Editing a nanobody against a Chloroflexota cytidine deaminase

Target, the cytidine deaminase: MEITQEEKAELIQRALEARKYVYAPYSNYAVGAALLTESGDIFHGVNVENASYPLSMCAERNAVFKSISRGHKKFKAIVVATENGGSPCGACRQVLSEFGLHTLVITVNGEGQPTLETTVGDLLPDAFRPQDLPTV

Starting nanobody (VHH): QVKLQQSGGGLVQPGGSLRLSCAASESISGVNVMGWYRQAPGNQRELVATITQRGSTYYADSVKGRFTISRDNAKNTVYLQMNNLEPGDTAVYYCNLLNIDDDGNVHTYWGQGTQVTVSS

The predicted pose of the binder on its target:
């Protein structure tokens, strides 16, 4: 659950770099994410906008999907970099919560300064979880 | 005030090798990640390689297998060994240091830049 300061520095650097590869022609708002797995692997994601706005995909979800596609389902932390250090949207919180509530969430601004350090569980209290589904 | 002093670089033929060095002027408290970025004319600055104090490395796909990053913590110095250079490697290379100090504040330092030219 906890990460080292070296891991944090590495994730911040990777999240800031990821922002350069965003596809955001409609908002011009670049979001980069760096997701650290329990195995020590880092997967990045960027926001990818679509002309049909509801089809746009956030950086956090893209990082999770990449990690899952490579067989990594257990996360330690995600760093999210934006110009202003904004918080993850609700959809991103829900997607992260599927894989654990203890995952660290760190938001940083365009200079890499942390603006929020918390957990998925703190960001999504009383989250809808897999155990809330009826099992038959 | 921390300064990153770069050395190395120059003109080389395709297939050649160069080694870049970058020394920080003083020890920095807390933790840091050192690395190399590059910027070709008309392009944005891109990450090439990074290395943590414990030696964990990352490489951009474009340089994997050709470039090796290393560091000497006692000398506060990072190196980039560049082998099998291609014309596409022509750029100004910048040393970078990202520090998280003992208070949790993030500081970023850049070297002055070193021209690498691979003549075709």
């Amino acid at each position: 659950m906890e990460i080292t300061q070296e891991e944090k520095a590495e994730l911040i650097q990777r999240a800031l770099e990821a922002r350069k590869y965003v596809y955001a022609p409609y908002s011009n708002y670049a979001v980069g994410a760096a997701l650290l797995t329990e195995s020590g692997d880092i997967f990045h994601g960027v926001n990818v906008e679509n002309a049909s706005y509801p089809l746009s995909m956030c950086a956090e979800r893209n990082a999770v999907f990449k990690s899952i596609s490579r067989g990594h389902k257990k996360f330690k932390a995600i760093v999210v970099a934006t110009e202003n250090g904004g918080s993850p949207c609700g959809a991103c919180r829900q997607v992260l919560s599927e894989f654990g509530l203890h995952t660290l969430v760190i938001t940083v601004n365009g200079e890499g300064q942390p603006t929020l350090e918390t957990t998925v569980g703190d960001l999504l209290p009383d989250a809808f979880r897999p155990q809330d589904l009826p099992t038959v | 005030q921390v300064k990153l002093q770069q050395s190395g670089g120059g003109l080389v033929q395709p297939g050649g090798s160069l080694r870049l060095s970058c020394a920080a002027s003083e020890s920095i408290s807390g933790v840091n990640v050192m690395g190399w970025y590059r910027q070709a004319p008309g392009n944005q600055r891109e990450l090439v390689a990074t290395i943590t104090q414990r030696g964990s490395t990352y490489y951009a796909d474009s340089v994997k297998g050709r470039f090796t990053i290393s560091r000497d913590n006692a000398k506060n110095t990072v190196y980039l060994q560049m082998n099998n250079l291609e014309p596409g490697d022509t750029a100004v290379y910048y040393c970078n240091l990202l520090n998280i100090d003992d208070d949790g504040n993030v500081h970023t330092y850049w070297g002055q830049g070193t021209q690498v030219t691979v003549s075709s």

The site is a helical stretch of the target from Gln5 to Tyr21, along with a neighboring strand and the loop from Glu111 to Pro114. Numbering runs sequentially along each chain, not by an antibody scheme. The structures are models, and every verdict on binding is a prediction drawn from them, with nothing measured. Each round edits the incumbent, meaning the best design so far, and is compared with it.

Round 1 is V106A in CDR3. The binder's Val106 rests against the target's Gly112, Gln113 and Pro114, and its backbone hydrogen bonds to Gln113. For binding, the edit is predicted to be strongly detrimental. No reliable bound pose emerges, perhaps because alanine is too small to hold CDR3 against that loop. The starting design remains the incumbent.

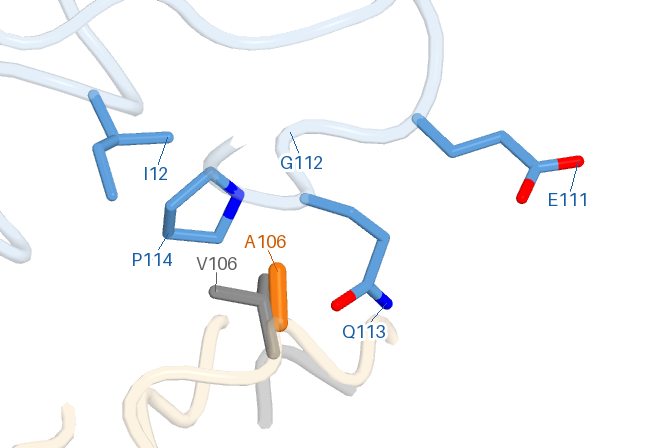
V106A overlaid on the earlier pose near the target's Gly112, Gln113 and Pro114, with the old side chain gray, the new one orange and target residues blue. Here and below, any dashes link polar atoms that lie close in one sampled model; the text follows the consensus of the predictions, so the two can differ.

Round 2 is S56R in CDR2, where serine only grazes the target's Glu10. Predicted affinity increases. Arginine lies along Glu10, forms a salt bridge with it and hydrogen bonds to the backbone of the target's Gly40. Its reach and positive charge probably suit this acidic spot, and S56R joins the incumbent.

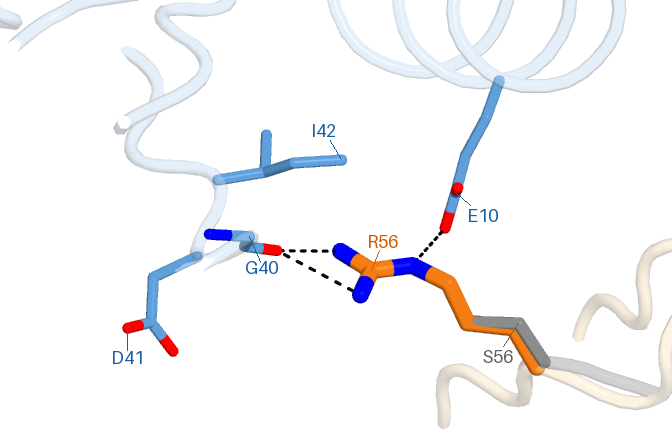
S56R with the target's Glu10, Gly40, Asp41 and Ile42.

Round 3 is L98F in CDR3, replacing a leucine that sits on the target's Ala9 and Gln13. The model reports improved binding. Phenylalanine keeps both contacts and adds the target's Ile12, while the binder's Gly104 gains a backbone hydrogen bond to Gln113. The ring likely covers more of the helix's nonpolar surface. L98F is carried forward.

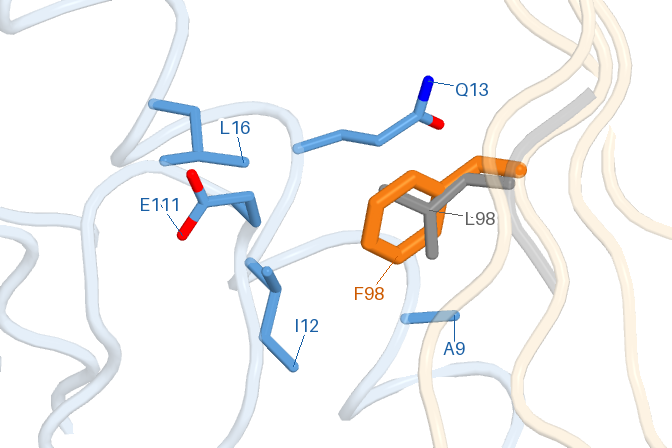
L98F with the target's Ala9, Ile12, Gln13 and Leu16.

Round 4 is V33I in CDR1, where valine touches the target's Ala9. The predicted effect on binding is neutral. Isoleucine also reaches Glu10, but the binder's Ile100 loses contact with Lys8, so the changes may cancel. The incumbent keeps valine.

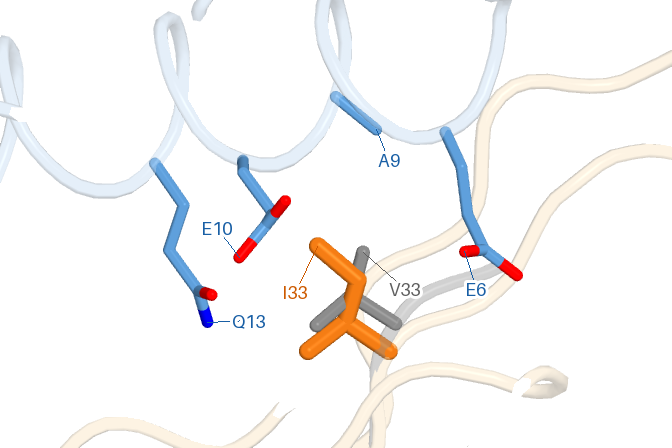
V33I with the target's Ala9, Glu10 and Gln13.

Round 5 combines R56N and Y58W in CDR2. Arg56 engages the target's Glu10 and Gly40, and Tyr58 leans on its Arg14. Computed affinity decreases. Tryptophan still meets Arg14, whereas asparagine makes no lasting contact. The lost salt bridge is a plausible cause, though the two edits are not separated. Neither is kept.

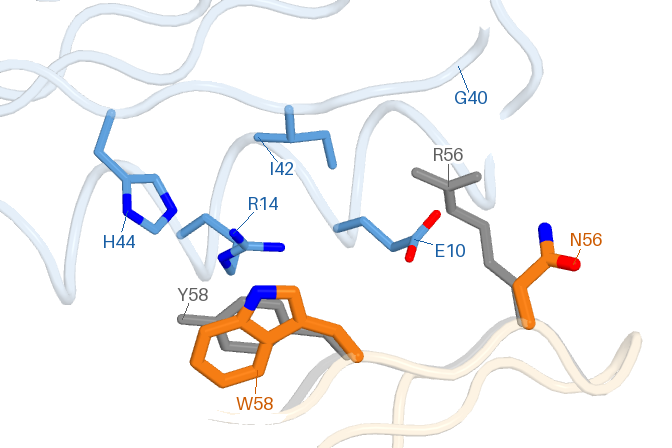
R56N and Y58W with the target's Glu10, Arg14 and Gly40.

Round 6 pairs R56S with F98I, changing the binder's partner for Glu10 and the ring that covers the target's Ala9, Ile12 and Gln13. The model gives severely impaired binding. It cannot place the nanobody with confidence. Giving up a charge pair and broad packing together may be the reason, and the incumbent stands.

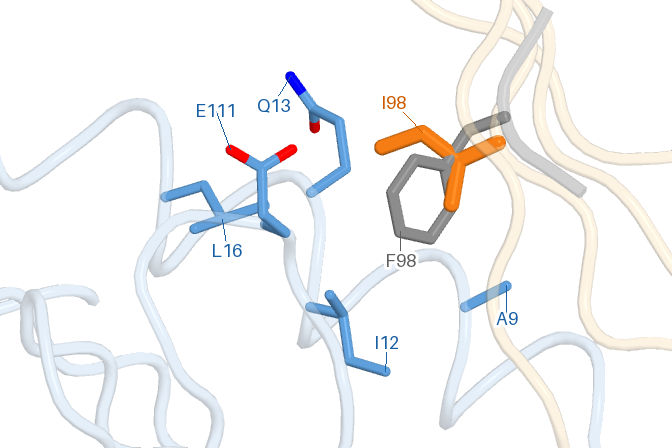
F98I with the target's Ala9, Ile12, Gln13 and Leu16.

Round 7 is V106Q. In the incumbent, valine contacts the target's Gly112 and Gln113, with a backbone hydrogen bond to the latter. The edit is predicted to be very detrimental to binding. Glutamine hydrogen bonds to the backbone of both residues but loses the packing. Elsewhere, hydrogen bonds vanish from the binder's Gln44, Thr52 and Gly104 to the target's Lys20, Glu6 and Gln113, respectively. Taken with alanine, this suggests a need for compact nonpolar bulk here. Valine stays.

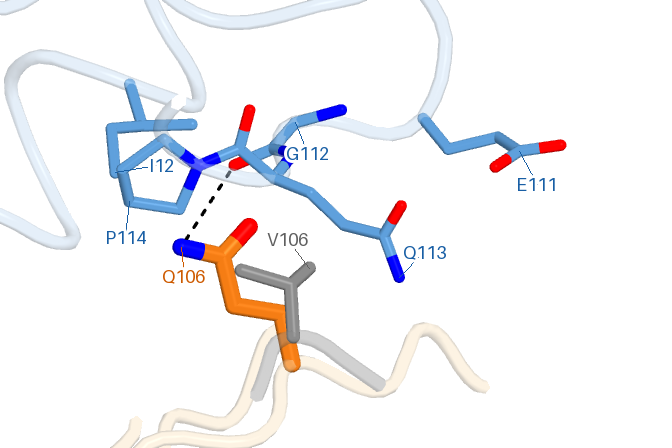
V106Q with the target's Ile12, Gly112, Gln113 and Pro114.

Round 8 is Y58E, replacing the tyrosine that lies against the target's Arg14. Predicted affinity falls sharply. Glutamate still touches Arg14 but forms no salt bridge, and it sits close to the target's Glu10, which probably repels it. The binder's Gln53 also loses its backbone hydrogen bond to Glu6. The edit is dropped.

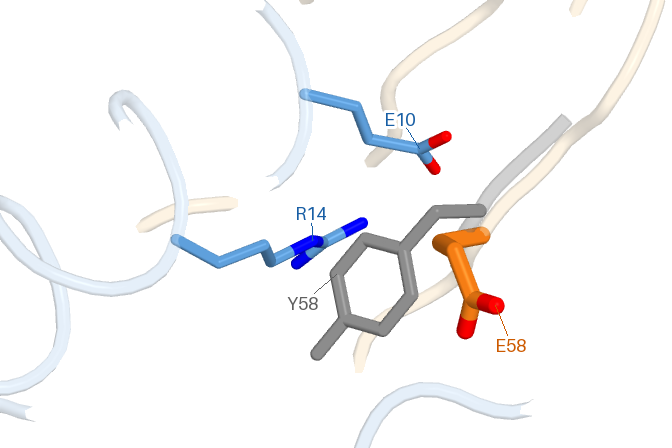
Y58E with the target's Glu10 and Arg14.

Round 9 makes I100R and G104P in CDR3. Ile100 contacts the target's Lys8 and Ala9, and the backbone of Gly104 hydrogen bonds to Gln113. The computed result is greatly impaired binding. No dependable pose is found. Arginine could repel Lys8 and proline could distort the loop, but the blame cannot be divided. Both are discarded.

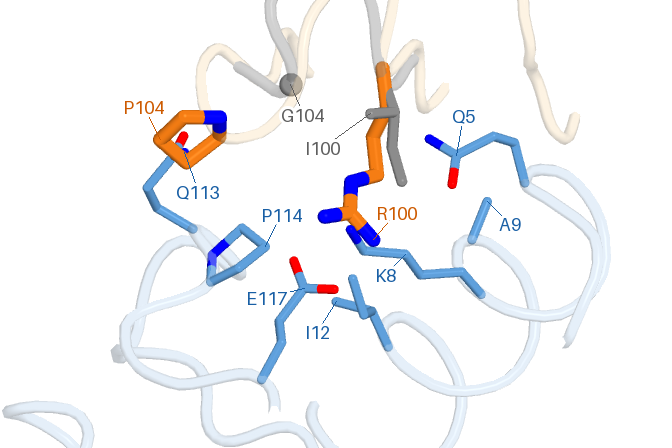
I100R and G104P overlaid on the earlier pose near the target's Lys8, Ala9 and Gln113.

Round 10 combines Q53E in CDR2 with I100L in CDR3. Gln53 hydrogen bonds through its backbone to the target's Glu6, and Ile100 sits on Lys8 and Ala9. For binding, the pair is predicted to be beneficial. Leucine adds the target's Gln5, and glutamate keeps the backbone bond despite bringing a like charge near Glu6. The binder's Val106 picks up Ile12, while Val33 loses its packing on Ala9 and Gly104 its bond to Gln113. Better CDR3 packing may explain the gain, but neither edit is tested alone. Both enter the incumbent.

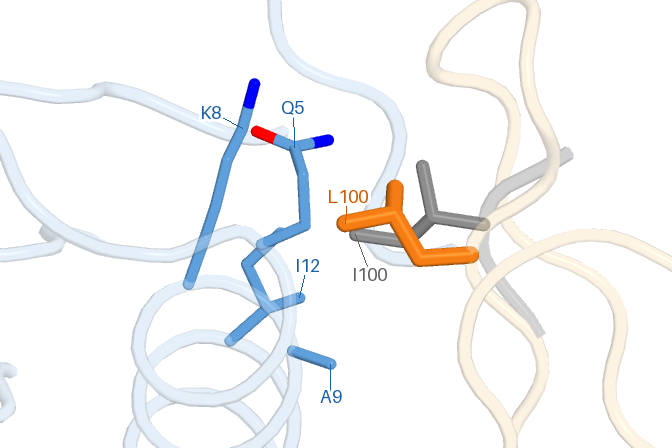
I100L with the target's Gln5, Lys8, Ala9 and Ile12.

Round 11 is L100F with V106L. Leu100 spans the target's Gln5, Lys8 and Ala9, while Val106 touches Ile12 and Gly112 and bonds to Gln113 through its backbone. Modeled affinity decreases steeply. Phenylalanine trades Gln5 and Lys8 for Ile12, and the leucine at 106 loses Ile12. The two larger side chains may crowd each other. The incumbent is unchanged.

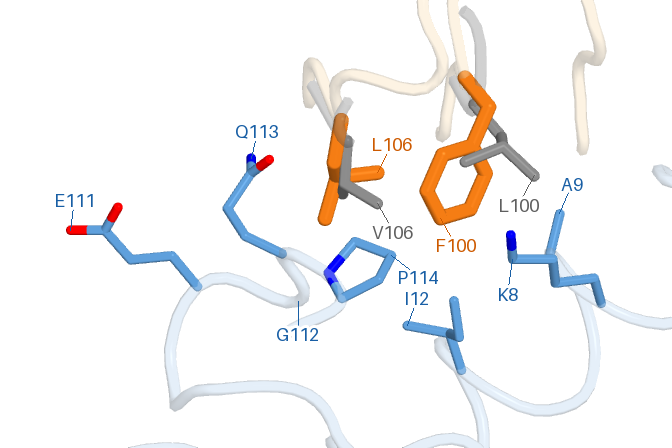
L100F and V106L with the target's Lys8, Ala9, Ile12 and Gly112.

Round 12 tries V33I on the current incumbent, whose Val33 only brushes the target's Ala9, Glu10 and Gln13. The model shows essentially unaltered binding. Isoleucine settles against Ala9 and Glu10, apparently to little effect, and is not adopted.

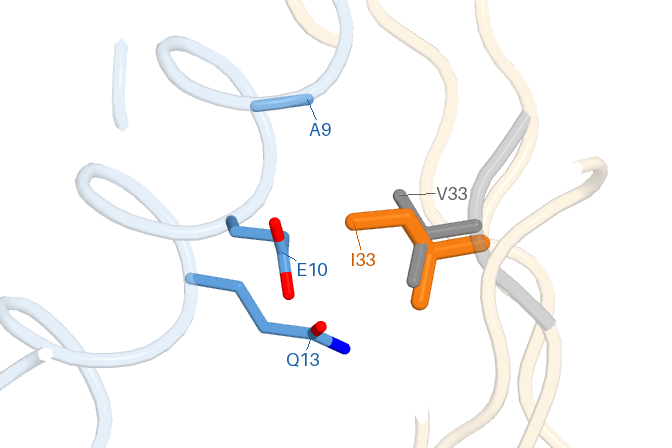
V33I with the target's Ala9, Glu10 and Gln13.

Round 13 pairs T52H with Y58E in CDR2. Thr52 hydrogen bonds to the target's Glu6 and nestles against Glu6 and Glu10, while Tyr58 rests on Arg14. The predicted effect on binding is strongly detrimental. The model finds no convincing pose. Y58E has already fared badly alone, so this says little about histidine. Neither edit is retained.

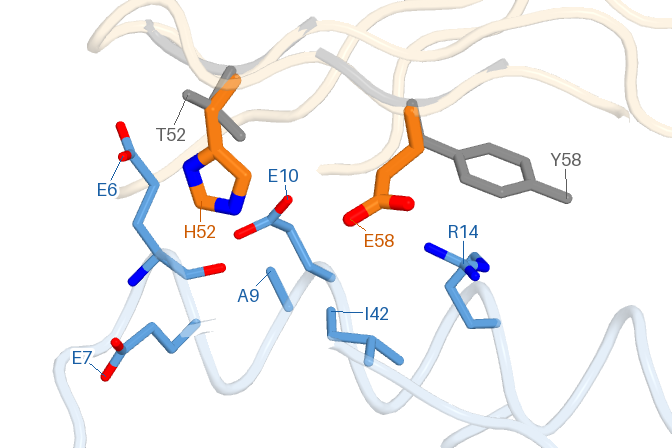
T52H and Y58E overlaid on the earlier pose near the target's Glu6, Glu10 and Arg14.

Round 14 is G104N, at a CDR3 glycine that now just skims the target's Gln113 and Pro114. Predicted affinity is maintained. Asparagine hydrogen bonds to the target's Lys8 and Glu117, regains the backbone bond to Gln113 and touches Pro114. However, the binder's Leu100 loses Gln5 and its Val106 loses Ile12, which may offset those gains. Glycine stays.

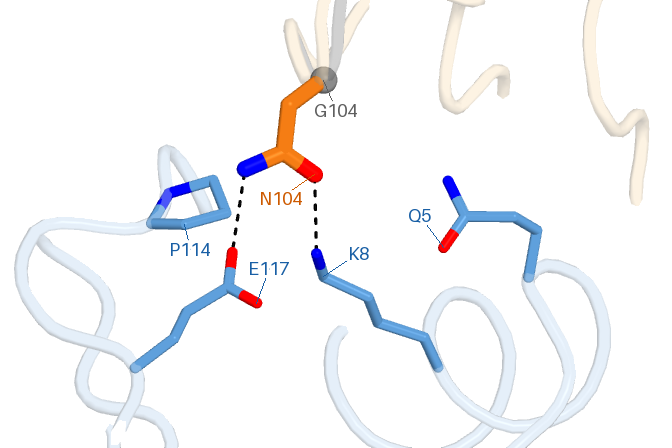
G104N with the target's Lys8, Pro114 and Glu117.

Round 15 makes V31P and V33R in CDR1. Val31 lies on the target's Gln5 and Glu6, and Val33 is in faint contact with Ala9, Glu10 and Gln13. The model returns heavily impaired binding. No trustworthy pose results. Proline may reshape the loop, or arginine may not fit against the helix. The incumbent holds.

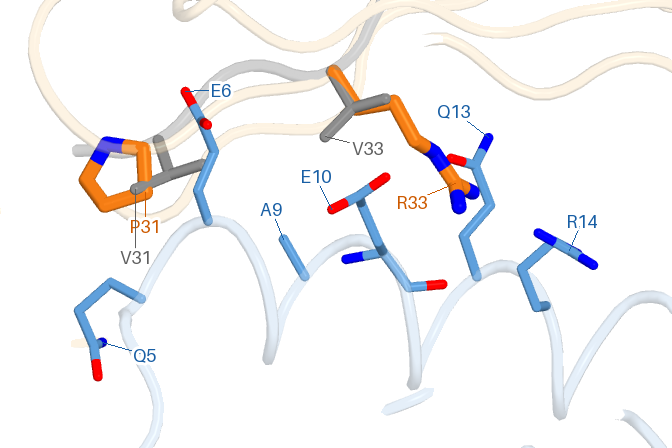
V31P and V33R overlaid on the earlier pose near the target's Gln5, Glu6, Ala9 and Glu10.

Round 16 combines V31I with L100V. Both original residues touch the target's Gln5, with Val31 also on Glu6 and Leu100 on Lys8 and Ala9. For binding, the pair is computed to be highly detrimental. Isoleucine adds Ala9, but the valine at 100 keeps only Ala9, and the binder's Val106 loses Ile12. Thinner CDR3 packing is the likelier cause, though it is not isolated. Both edits are dropped.

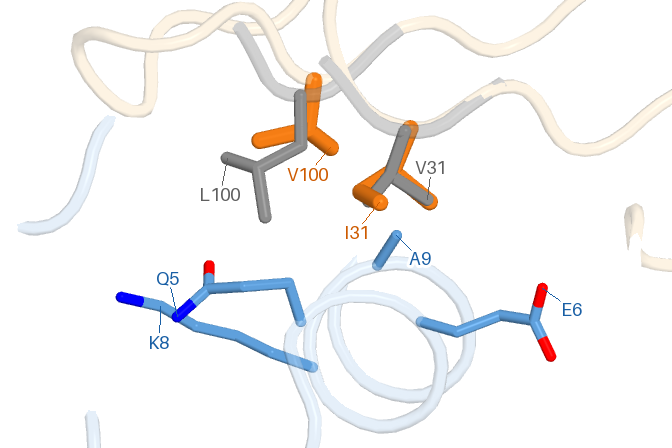
V31I and L100V with the target's Gln5, Glu6, Lys8 and Ala9.

Round 17 pairs T50K in CDR2 with L100V. Thr50 scarcely reaches the target's Gln13, while Leu100 covers Gln5, Lys8 and Ala9. Expected affinity decreases greatly. The bound pose is too uncertain to read contacts from. A second poor result involving L100V casts suspicion on the shorter side chain, although lysine could contribute. The incumbent remains.

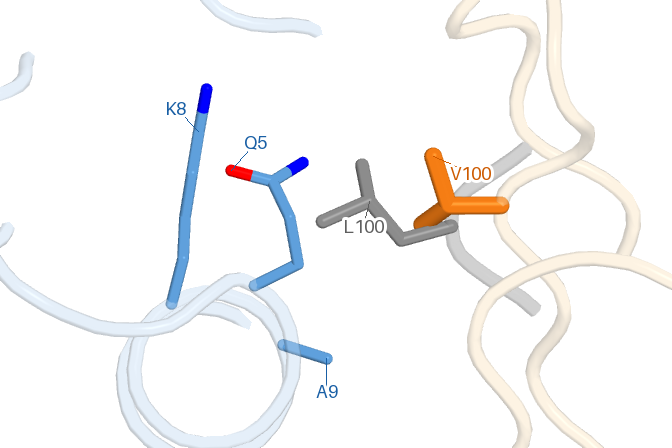
L100V overlaid on the earlier pose near the target's Gln5, Lys8 and Ala9.

Round 18 is V33M, at the valine that lightly touches the target's Ala9, Glu10 and Gln13. Modeled binding is about the same. Methionine makes firmer contact with all three, and the contacts do not explain why this brings no gain. It is not kept.

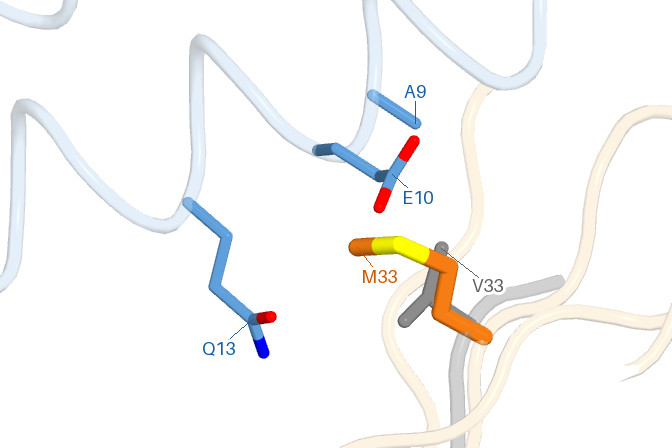
V33M with the target's Ala9, Glu10 and Gln13.

The best design overall comes from round 10 and carries Q53E, S56R, L98F and I100L. It has a confidently modeled interface and is predicted to bind far better than the start.

Final nanobody: QVKLQQSGGGLVQPGGSLRLSCAASESISGVNVMGWYRQAPGNQRELVATITERGRTYYADSVKGRFTISRDNAKNTVYLQMNNLEPGDTAVYYCNLFNLDDDGNVHTYWGQGTQVTVSS

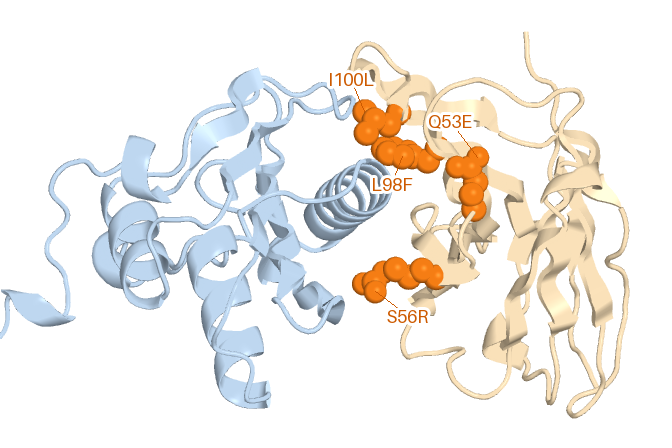
The final complex, with the target pale blue, the binder pale orange and side chains that differ from the start shown as orange spheres.

For this target, the predictions favor fitted nonpolar side chains in CDR3. Phe98 covers the target's Ala9, Ile12, Gln13 and Leu16, Leu100 reaches Gln5, Lys8 and Ala9, and Val106 sits between Ile12 and Gly112. In CDR2 they favor a long, positive Arg56 against Glu10 and an aromatic Tyr58 on Arg14. The binder's Thr52, Glu53 and Arg54 hydrogen bond to Glu6, though Glu53 has no demonstrated benefit of its own. Supporting contacts come from the binder's Val31 to Gln5 and Glu6, Tyr37 and Asn96 to Gln13, Gln44 and Arg45 to Lys20, and Leu47 to Glu17.

The predictions argue most directly against alanine or glutamine at binder position 106 and glutamate at 58. On the weaker evidence of paired edits, they also discourage losing Arg56, putting valine, phenylalanine or arginine at 100, and placing proline at 31 or 104. Position 33 tolerates isoleucine or methionine and 104 tolerates asparagine, but their added contacts bring no predicted gain.